Nanobody design against an Enterobacteriaceae YqcC family protein

The nanobody covers a largely hydrophobic surface of a YqcC family protein from Enterobacteriaceae, where helices and loops bring together aromatic, methionine, leucine and proline side chains. All structures and binding effects described here are computed, not measured in a laboratory.

Target sequence: MKRRNAVRERLLQIEYILRDGQRWQLSPPAQDAFSSTQPFCMDTLEPHEWLQWVLLPRMHALLDGGHPLPDAFAVAPYYEMALEADWPQREALLAALVALDSLFGDE

Starting nanobody: EVQLVESGGGLVQPGRSLTLSCAASGFTVSSNFMGWYRQAPGKQRELVAAILGSRTLYADSVKGRFTISRDNAKNSIYLQMNSLRPEDTALYYCAALGFGPFGAIYWGQGTQVTVSS

Predicted structure:
């Protein structure tokens, strides 16, 4: 399906941007960081950590398992406000997240 | 069922103030990422202000003029808009953000704010 391939490409693009900006971690955060009750784990995870350790694994699992894509998906708004002006490759990351968001919703 | 109902929009002169209200039902605003977005004619919808817990975030274009607040007892959020300018003219949407595993947004229907002489 072309839409599923487009989603995969955006996930890989996001990973590349994080690696190129030296934000890709070799080890995961402490397990209790993932028990946050706040959206995007914003009290326990940095913005790039939520992408690497929560979003990307969840989306790859859906794609690899042949599961339906979600009806509702909106990640870019959080990052528009959470990423500081001098964040590495900020505009490239935001553009990729906006593009990813655009692949979901009513057809 | 999640519902967001905006009110308080209208026609105002430049330099005046307006307060927008958003009443939520189907969830608790105190436990959620809430925000105000706006969409001017011919432009994309943009985030204006957001609130989660004690944290607030503002678009650069409104910092110092707009204030988001929350009233947990009324399950509502507000946008106090001071020193309004013609460029603030837009349809203003209340939004509940960060729903589900992928950060889904629920939108209100919008309330029109028009700043004109």
């Amino acid at each position: 399906m072309k839409r599923r391939n487009a989603v995969r490409e955006r996930l890989l693009q996001i990973e590349y941007i994080l690696r190129d900006g030296q934000r890709w971690q070799l080890s995961p955060p402490a397990q209790d960081a993932f028990s946050s009750t706040q959206p995007f784990c914003m009290d326990t995870l940095e913005p790039h950590e939520w992408l690497q350790w929560v979003l990307l694994p969840r989306m790859h699992a859906l794609l690899d398992g042949g599961h339906p894509l979600p009806d509702a998906f909106a990640v870019a708004p959080y990052y528009e406000m959470a990423l500081e002006a001098d964040w590495p490759q900020r505009e490239a990351l935001l553009a990729a997240l906006v593009a990813l968001d655009s692949l979901f919703g009513d057809e | 069922e999640v519902q967001l109902v905006e009110s308080g929009g209208g026609l105002v002169q430049p330099g005046r103030s307006l307060t927008l209200s958003c009443a939520a039902s189907g969830f608790t605003v105190s436990s959620n990422f809430m925000g105000w977005y706006r969409q001017a004619p011919g432009k994309q919808r943009e985030l204006v202000a957001a609130i989660l817990g004690s944290r607030t975030l503002y678009a650069d274009s409104v910092k110092g003029r707009f204030t988001i607040s929350r009233d947990n007892a009324k399950n509502s959020i507000y946008l106090q808009m001071n020193s309004l300018r013609p460029e603030d003219t837009a349809l203003y949407y209340c939004a509940a953000l960060g729903f589900g595993p992928f950060g889904a947004i629920y939108w209100g229907q919008g309330t029109q704010v028009t700043v004109s002489s």

Numbering is sequential along each chain and follows no antibody scheme. Each mutation is made in the binder and compared with the current lead, initially the starting nanobody.

Trial 1 makes Y58V in CDR2, where the tyrosine has no lasting contact with the target. Predicted affinity is about the same, and the mutation is not kept. Valine makes no stable contact either, which probably explains the indifference.

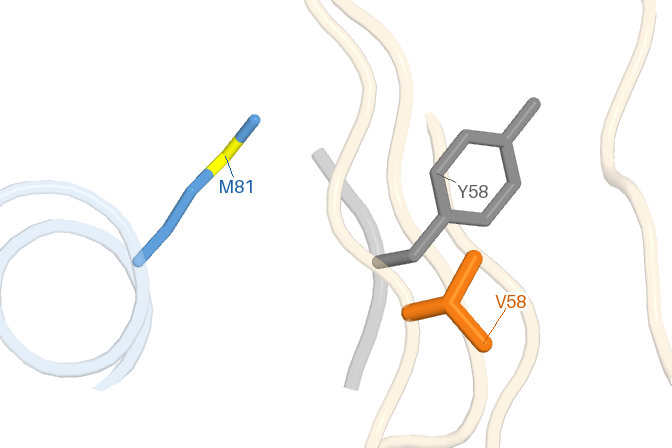
Y58V near target M81, with the old side chain gray, the new one orange and target residues blue, as in all close-ups. Throughout, dashed lines are the polar contacts of just the one model drawn; the description keeps to bonds found in a majority of the models.

Trial 2 tests L97K in CDR3, at a leucine that grazes target P39 and P77. The variant ranks far lower and is dropped. The model cannot place it reliably on the target, perhaps because a charged, flexible side chain fits poorly against these nonpolar rings.

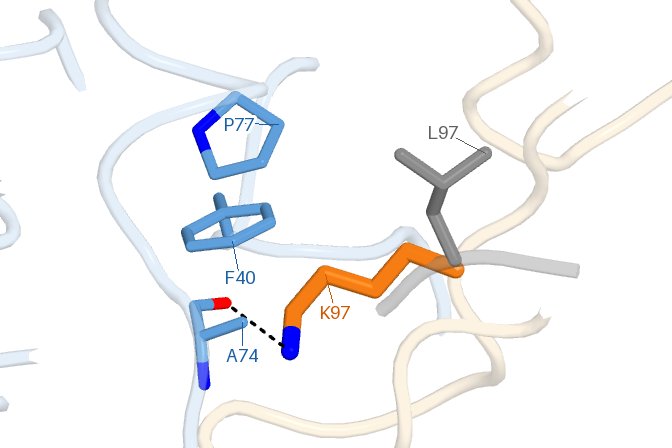
L97K with target F40, A74 and P77.

In trial 3, G103R replaces a CDR3 glycine in faint contact with target F40 and A74. By the model, this design is far less likely to bind, and it is set aside. No dependable binding pose emerges; arginine may be too long and polar for this spot.

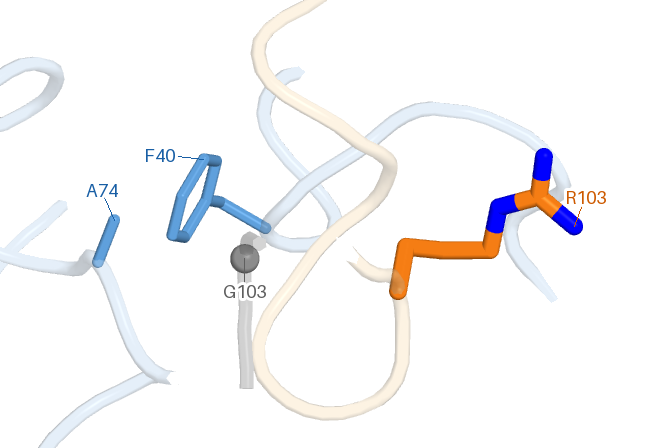
G103R laid onto the earlier design's pose, with target F40 and A74.

Trial 4 makes G103P at the same glycine beside target F40 and A74. The mutation is predicted to improve binding and enters the current lead. Proline nestles against target F40, W50, F73 and V75, and its backbone hydrogen-bonds to that of target A74. The compact ring plausibly fills an aromatic hollow while stiffening the loop. Elsewhere, binder L97 gains contact with target F40 and A74, and binder F99 with target T37, while binder F33 loses target P39, F40 and Y78.

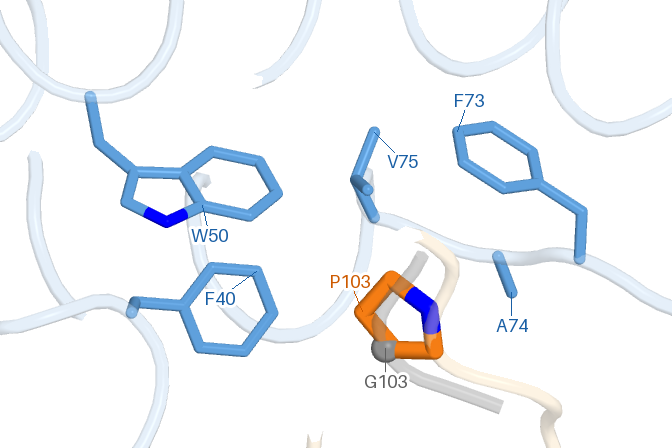
G103P with target F40, W50, F73, A74 and V75.

Trial 5 introduces L97V, where the CDR3 leucine now rests on target F40, A74 and P77. Predicted affinity falls sharply, so leucine stays. The variant has no convincing docked position. Valine is shorter and branches nearer the backbone, so it may fail to span this patch.

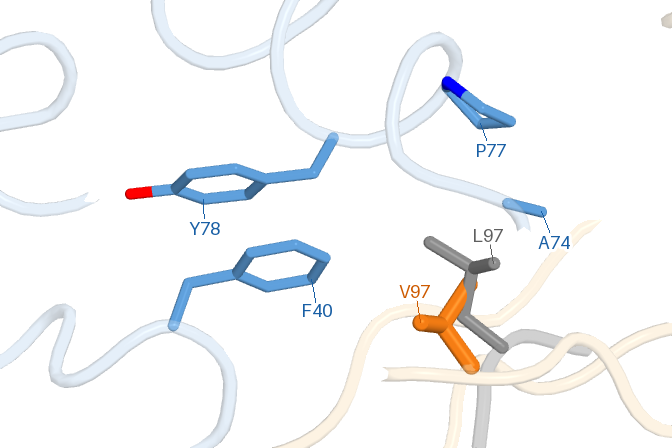
L97V with target F40, A74, P77 and Y78.

In trial 6, P103M replaces the CDR3 proline that sits among target F40, W50, F73 and V75 and shares a backbone hydrogen bond with target A74. This is predicted to weaken binding greatly, and proline is retained. The complex cannot be modelled with confidence. As with arginine, a long, flexible side chain seems unsuitable here, even without a charge.

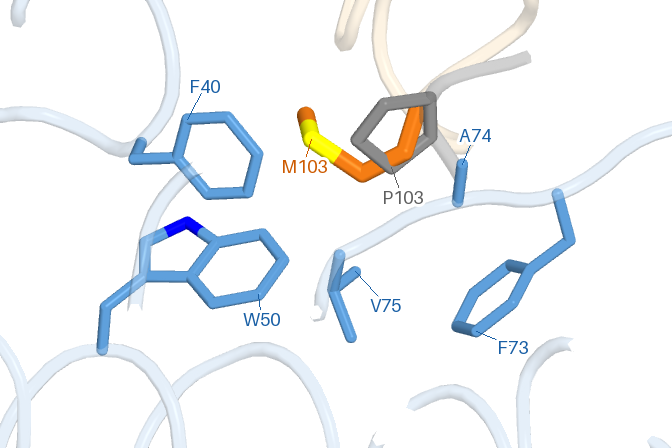
P103M with target F40, W50, F73, A74 and V75.

Trial 7 tests A104V at a CDR3 alanine lying against target A72. The design ranks lower and is not carried forward. Valine still touches A72, and the backbone of binder P101 gains a hydrogen bond to target R58, so the contacts do not explain the decline.

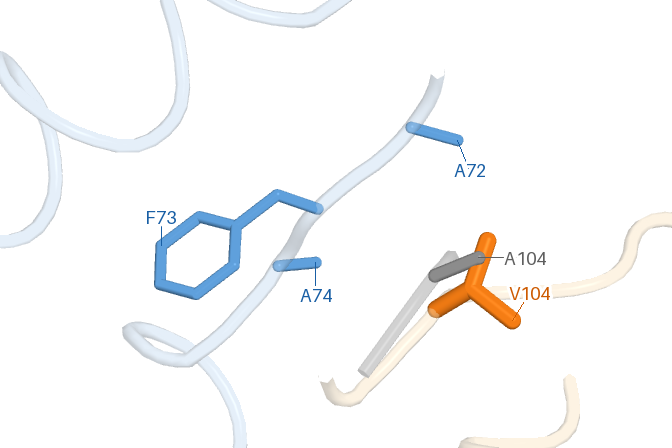
A104V with target A72, F73 and A74.

Trial 8 makes F99Y in CDR3, where phenylalanine lies along target loop residues T37, Q38 and P39. Predicted binding is essentially unchanged, and the current lead stands. Tyrosine touches only P39, suggesting that the contacts with T37 and Q38 contribute little.

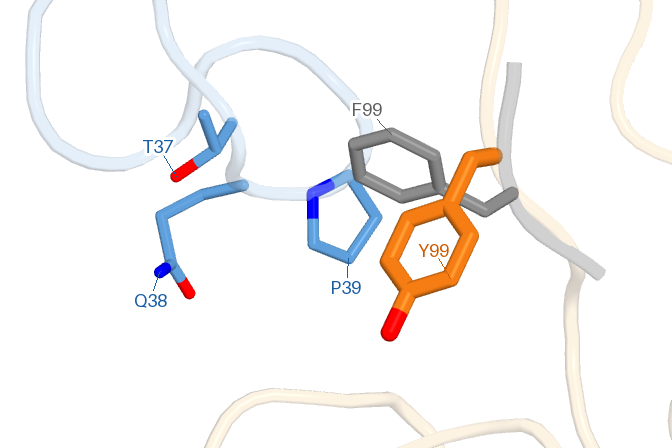
F99Y with target T37, Q38 and P39.

In trial 9, R55F replaces a CDR2 arginine that hydrogen-bonds to the backbone of target M81. The mutation is predicted to impair binding and is discarded. Phenylalanine only brushes M81, and binder F99 loses touch with target T37 and Q38. The lost hydrogen bond is a likely cause, since the ring offers little packing in return.

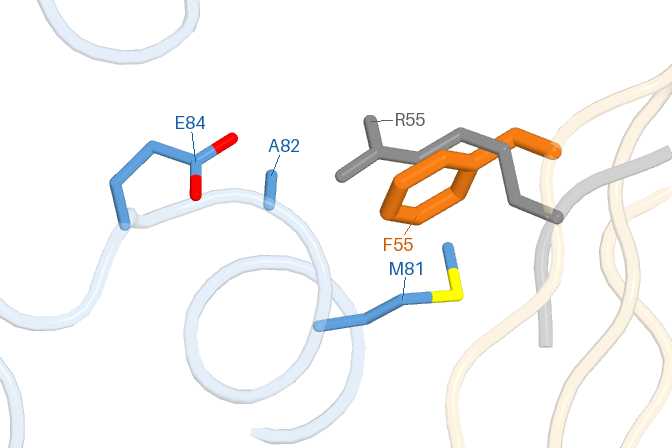
R55F with target M81, A82 and E84.

Trial 10 introduces F102I in CDR3, where the ring is surrounded by target L55, R58, M59, L62, P70 and F73. The model finds the variant much less likely to bind, so the current lead is unchanged. No trustworthy pose is found. Isoleucine is also hydrophobic, which points to shape: branching at the beta carbon may crowd the loop or the pocket entrance.

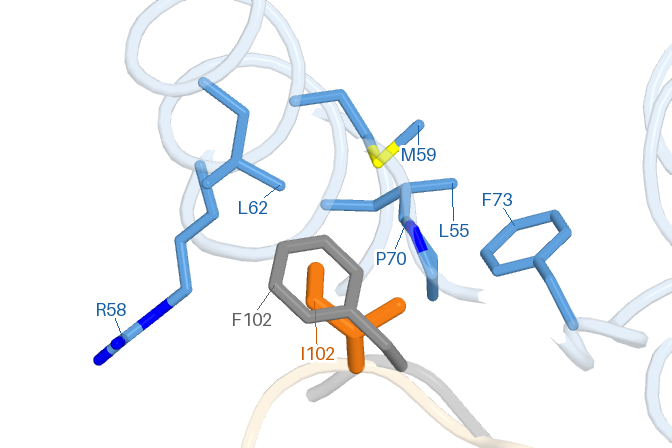
F102I with target L55, R58, M59, L62, P70 and F73.

Trial 11 tests F99T, at the CDR3 phenylalanine covering target T37, Q38 and P39. Predicted affinity rises substantially, and the current lead becomes F99T+G103P. Threonine touches only P39, as tyrosine does, so contacts alone do not account for the gain. A small polar residue may sit beside this loop more comfortably than either aromatic ring.

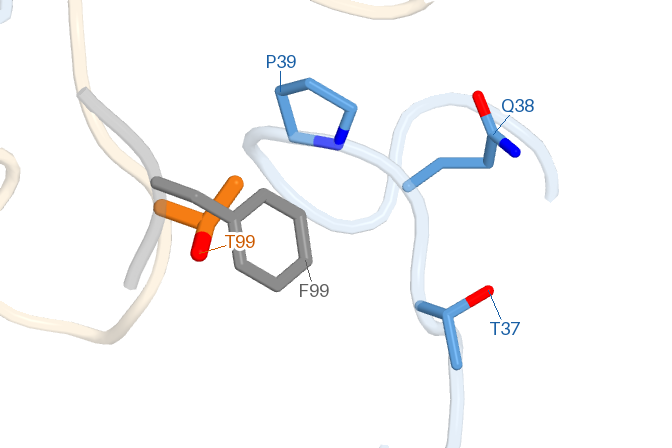
F99T with target T37, Q38 and P39.

Trial 12 makes L97M, again at the CDR3 leucine bridging target F40, A74 and P77. The design ranks far below the current lead and is dropped. Methionine reaches the same residues, leaving the cause unclear. Together with lysine and valine, it suggests that the site depends on leucine's particular shape.

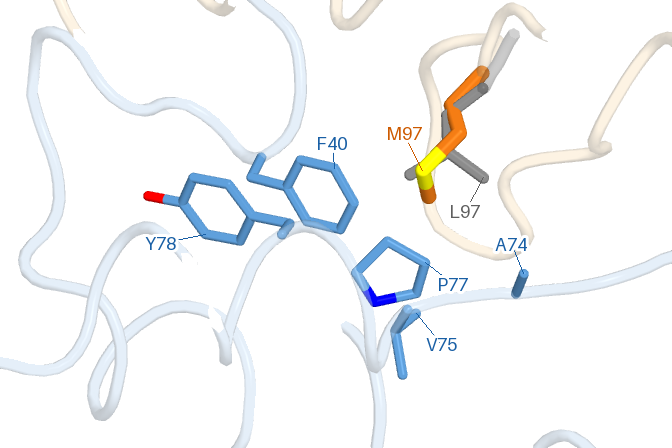
L97M with target F40, A74, V75, P77 and Y78.

In trial 13, F102L replaces the CDR3 ring held among target L55, R58, M59, L62, P70 and F73. It is predicted to strengthen binding and joins the current lead. Leucine keeps target R58, M59, L62 and F73 while giving up L55 and P70. Like phenylalanine, and unlike isoleucine, it branches at the gamma carbon, and its smaller size may ease the fit.

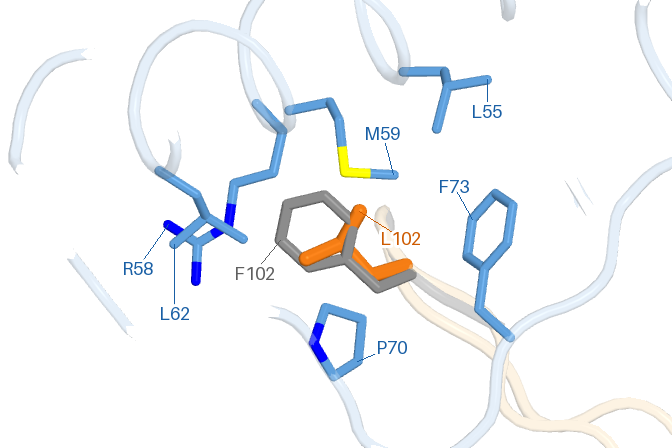
F102L with target L55, R58, M59, L62, P70 and F73.

Trial 14 introduces N32M in CDR1, where asparagine just reaches target P39. Predicted affinity falls, and asparagine stays. Methionine finds no consistent partner, although binder F33 gains contact with target Y78 and binder R55 with target M81. Those gains do not explain the result; asparagine may help shape CDR1.

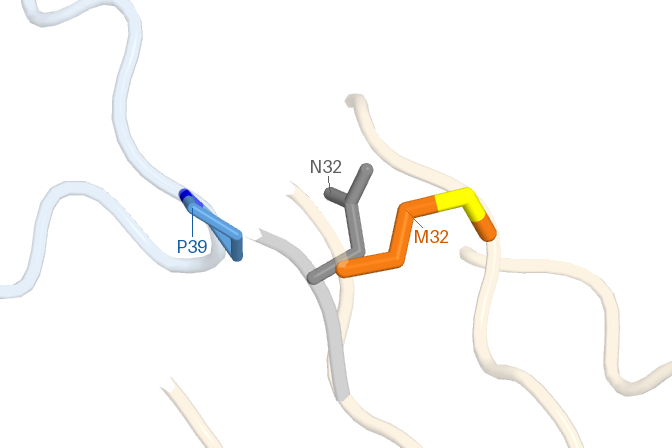
N32M with target P39.

Trial 15 tests T56V at a CDR2 threonine that skims target M81. The variant ranks about level with the current lead and is not adopted. Valine's contact with M81 is just as light, so the threonine hydroxyl appears to matter little.

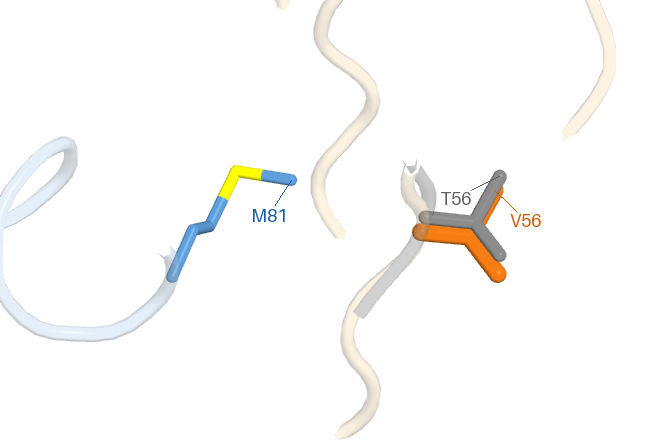
T56V with target M81.

Trial 16 makes L52F in CDR2, where leucine sits against target M42, Y78 and M81. The mutation is predicted to impair binding severely and is not kept. Phenylalanine retains those partners and adds target P39, while binder F33 gains target Y78. The added contacts give no clear reason for the loss, but the larger ring may crowd an already filled space.

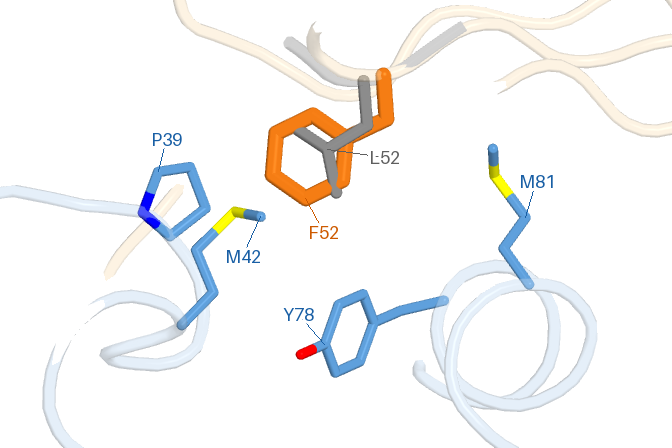
L52F with target P39, M42, Y78 and M81.

The best design overall is F99T+F102L+G103P, with all its mutations in CDR3. It ranks far higher than the starting nanobody, and its interface is predicted with confidence.

Final nanobody: EVQLVESGGGLVQPGRSLTLSCAASGFTVSSNFMGWYRQAPGKQRELVAAILGSRTLYADSVKGRFTISRDNAKNSIYLQMNSLRPEDTALYYCAALGTGPLPAIYWGQGTQVTVSS

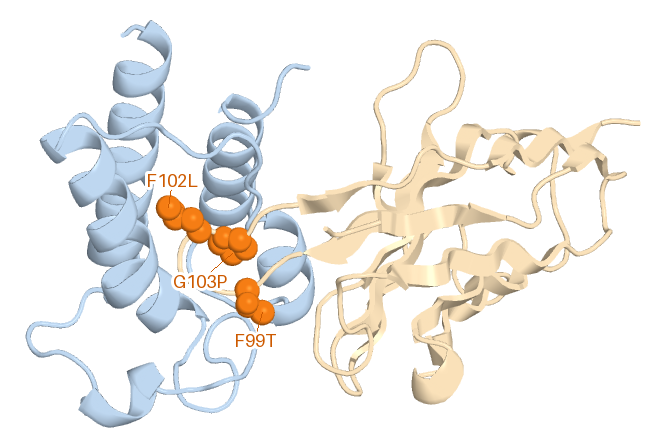
The whole final complex, with the target pale blue, the binder pale orange and the side chains of F99T+F102L+G103P as orange spheres.

Against this target, the predictions favor a CDR3 built around compact, closely fitting hydrophobic side chains. Binder P103 sits against target F40, W50, F73 and V75, with a backbone hydrogen bond to target A74. Binder L102 occupies the pocket of target R58, M59, L62 and F73, and binder L97 spans target F40, A74 and P77. At the edges, small residues are preferred: threonine at binder position 99 against target P39, and alanine at 104 against target A72. Binder P101 and I105 add contacts with target R58 and A74, respectively.

A second patch gathers binder F33, A50, L52 and L57 around target M81. Outside CDR3, the predictions favor keeping binder L52 and the polar R55 and N32, while positions 56 and 58 tolerate valine without benefit. They disfavor long side chains at binder position 103, beta branching at 102 or 104, every tested replacement of L97, methionine at 32, and phenylalanine at 52 or 55. In these models, matching the shape of the surface appears to matter more than touching more of it.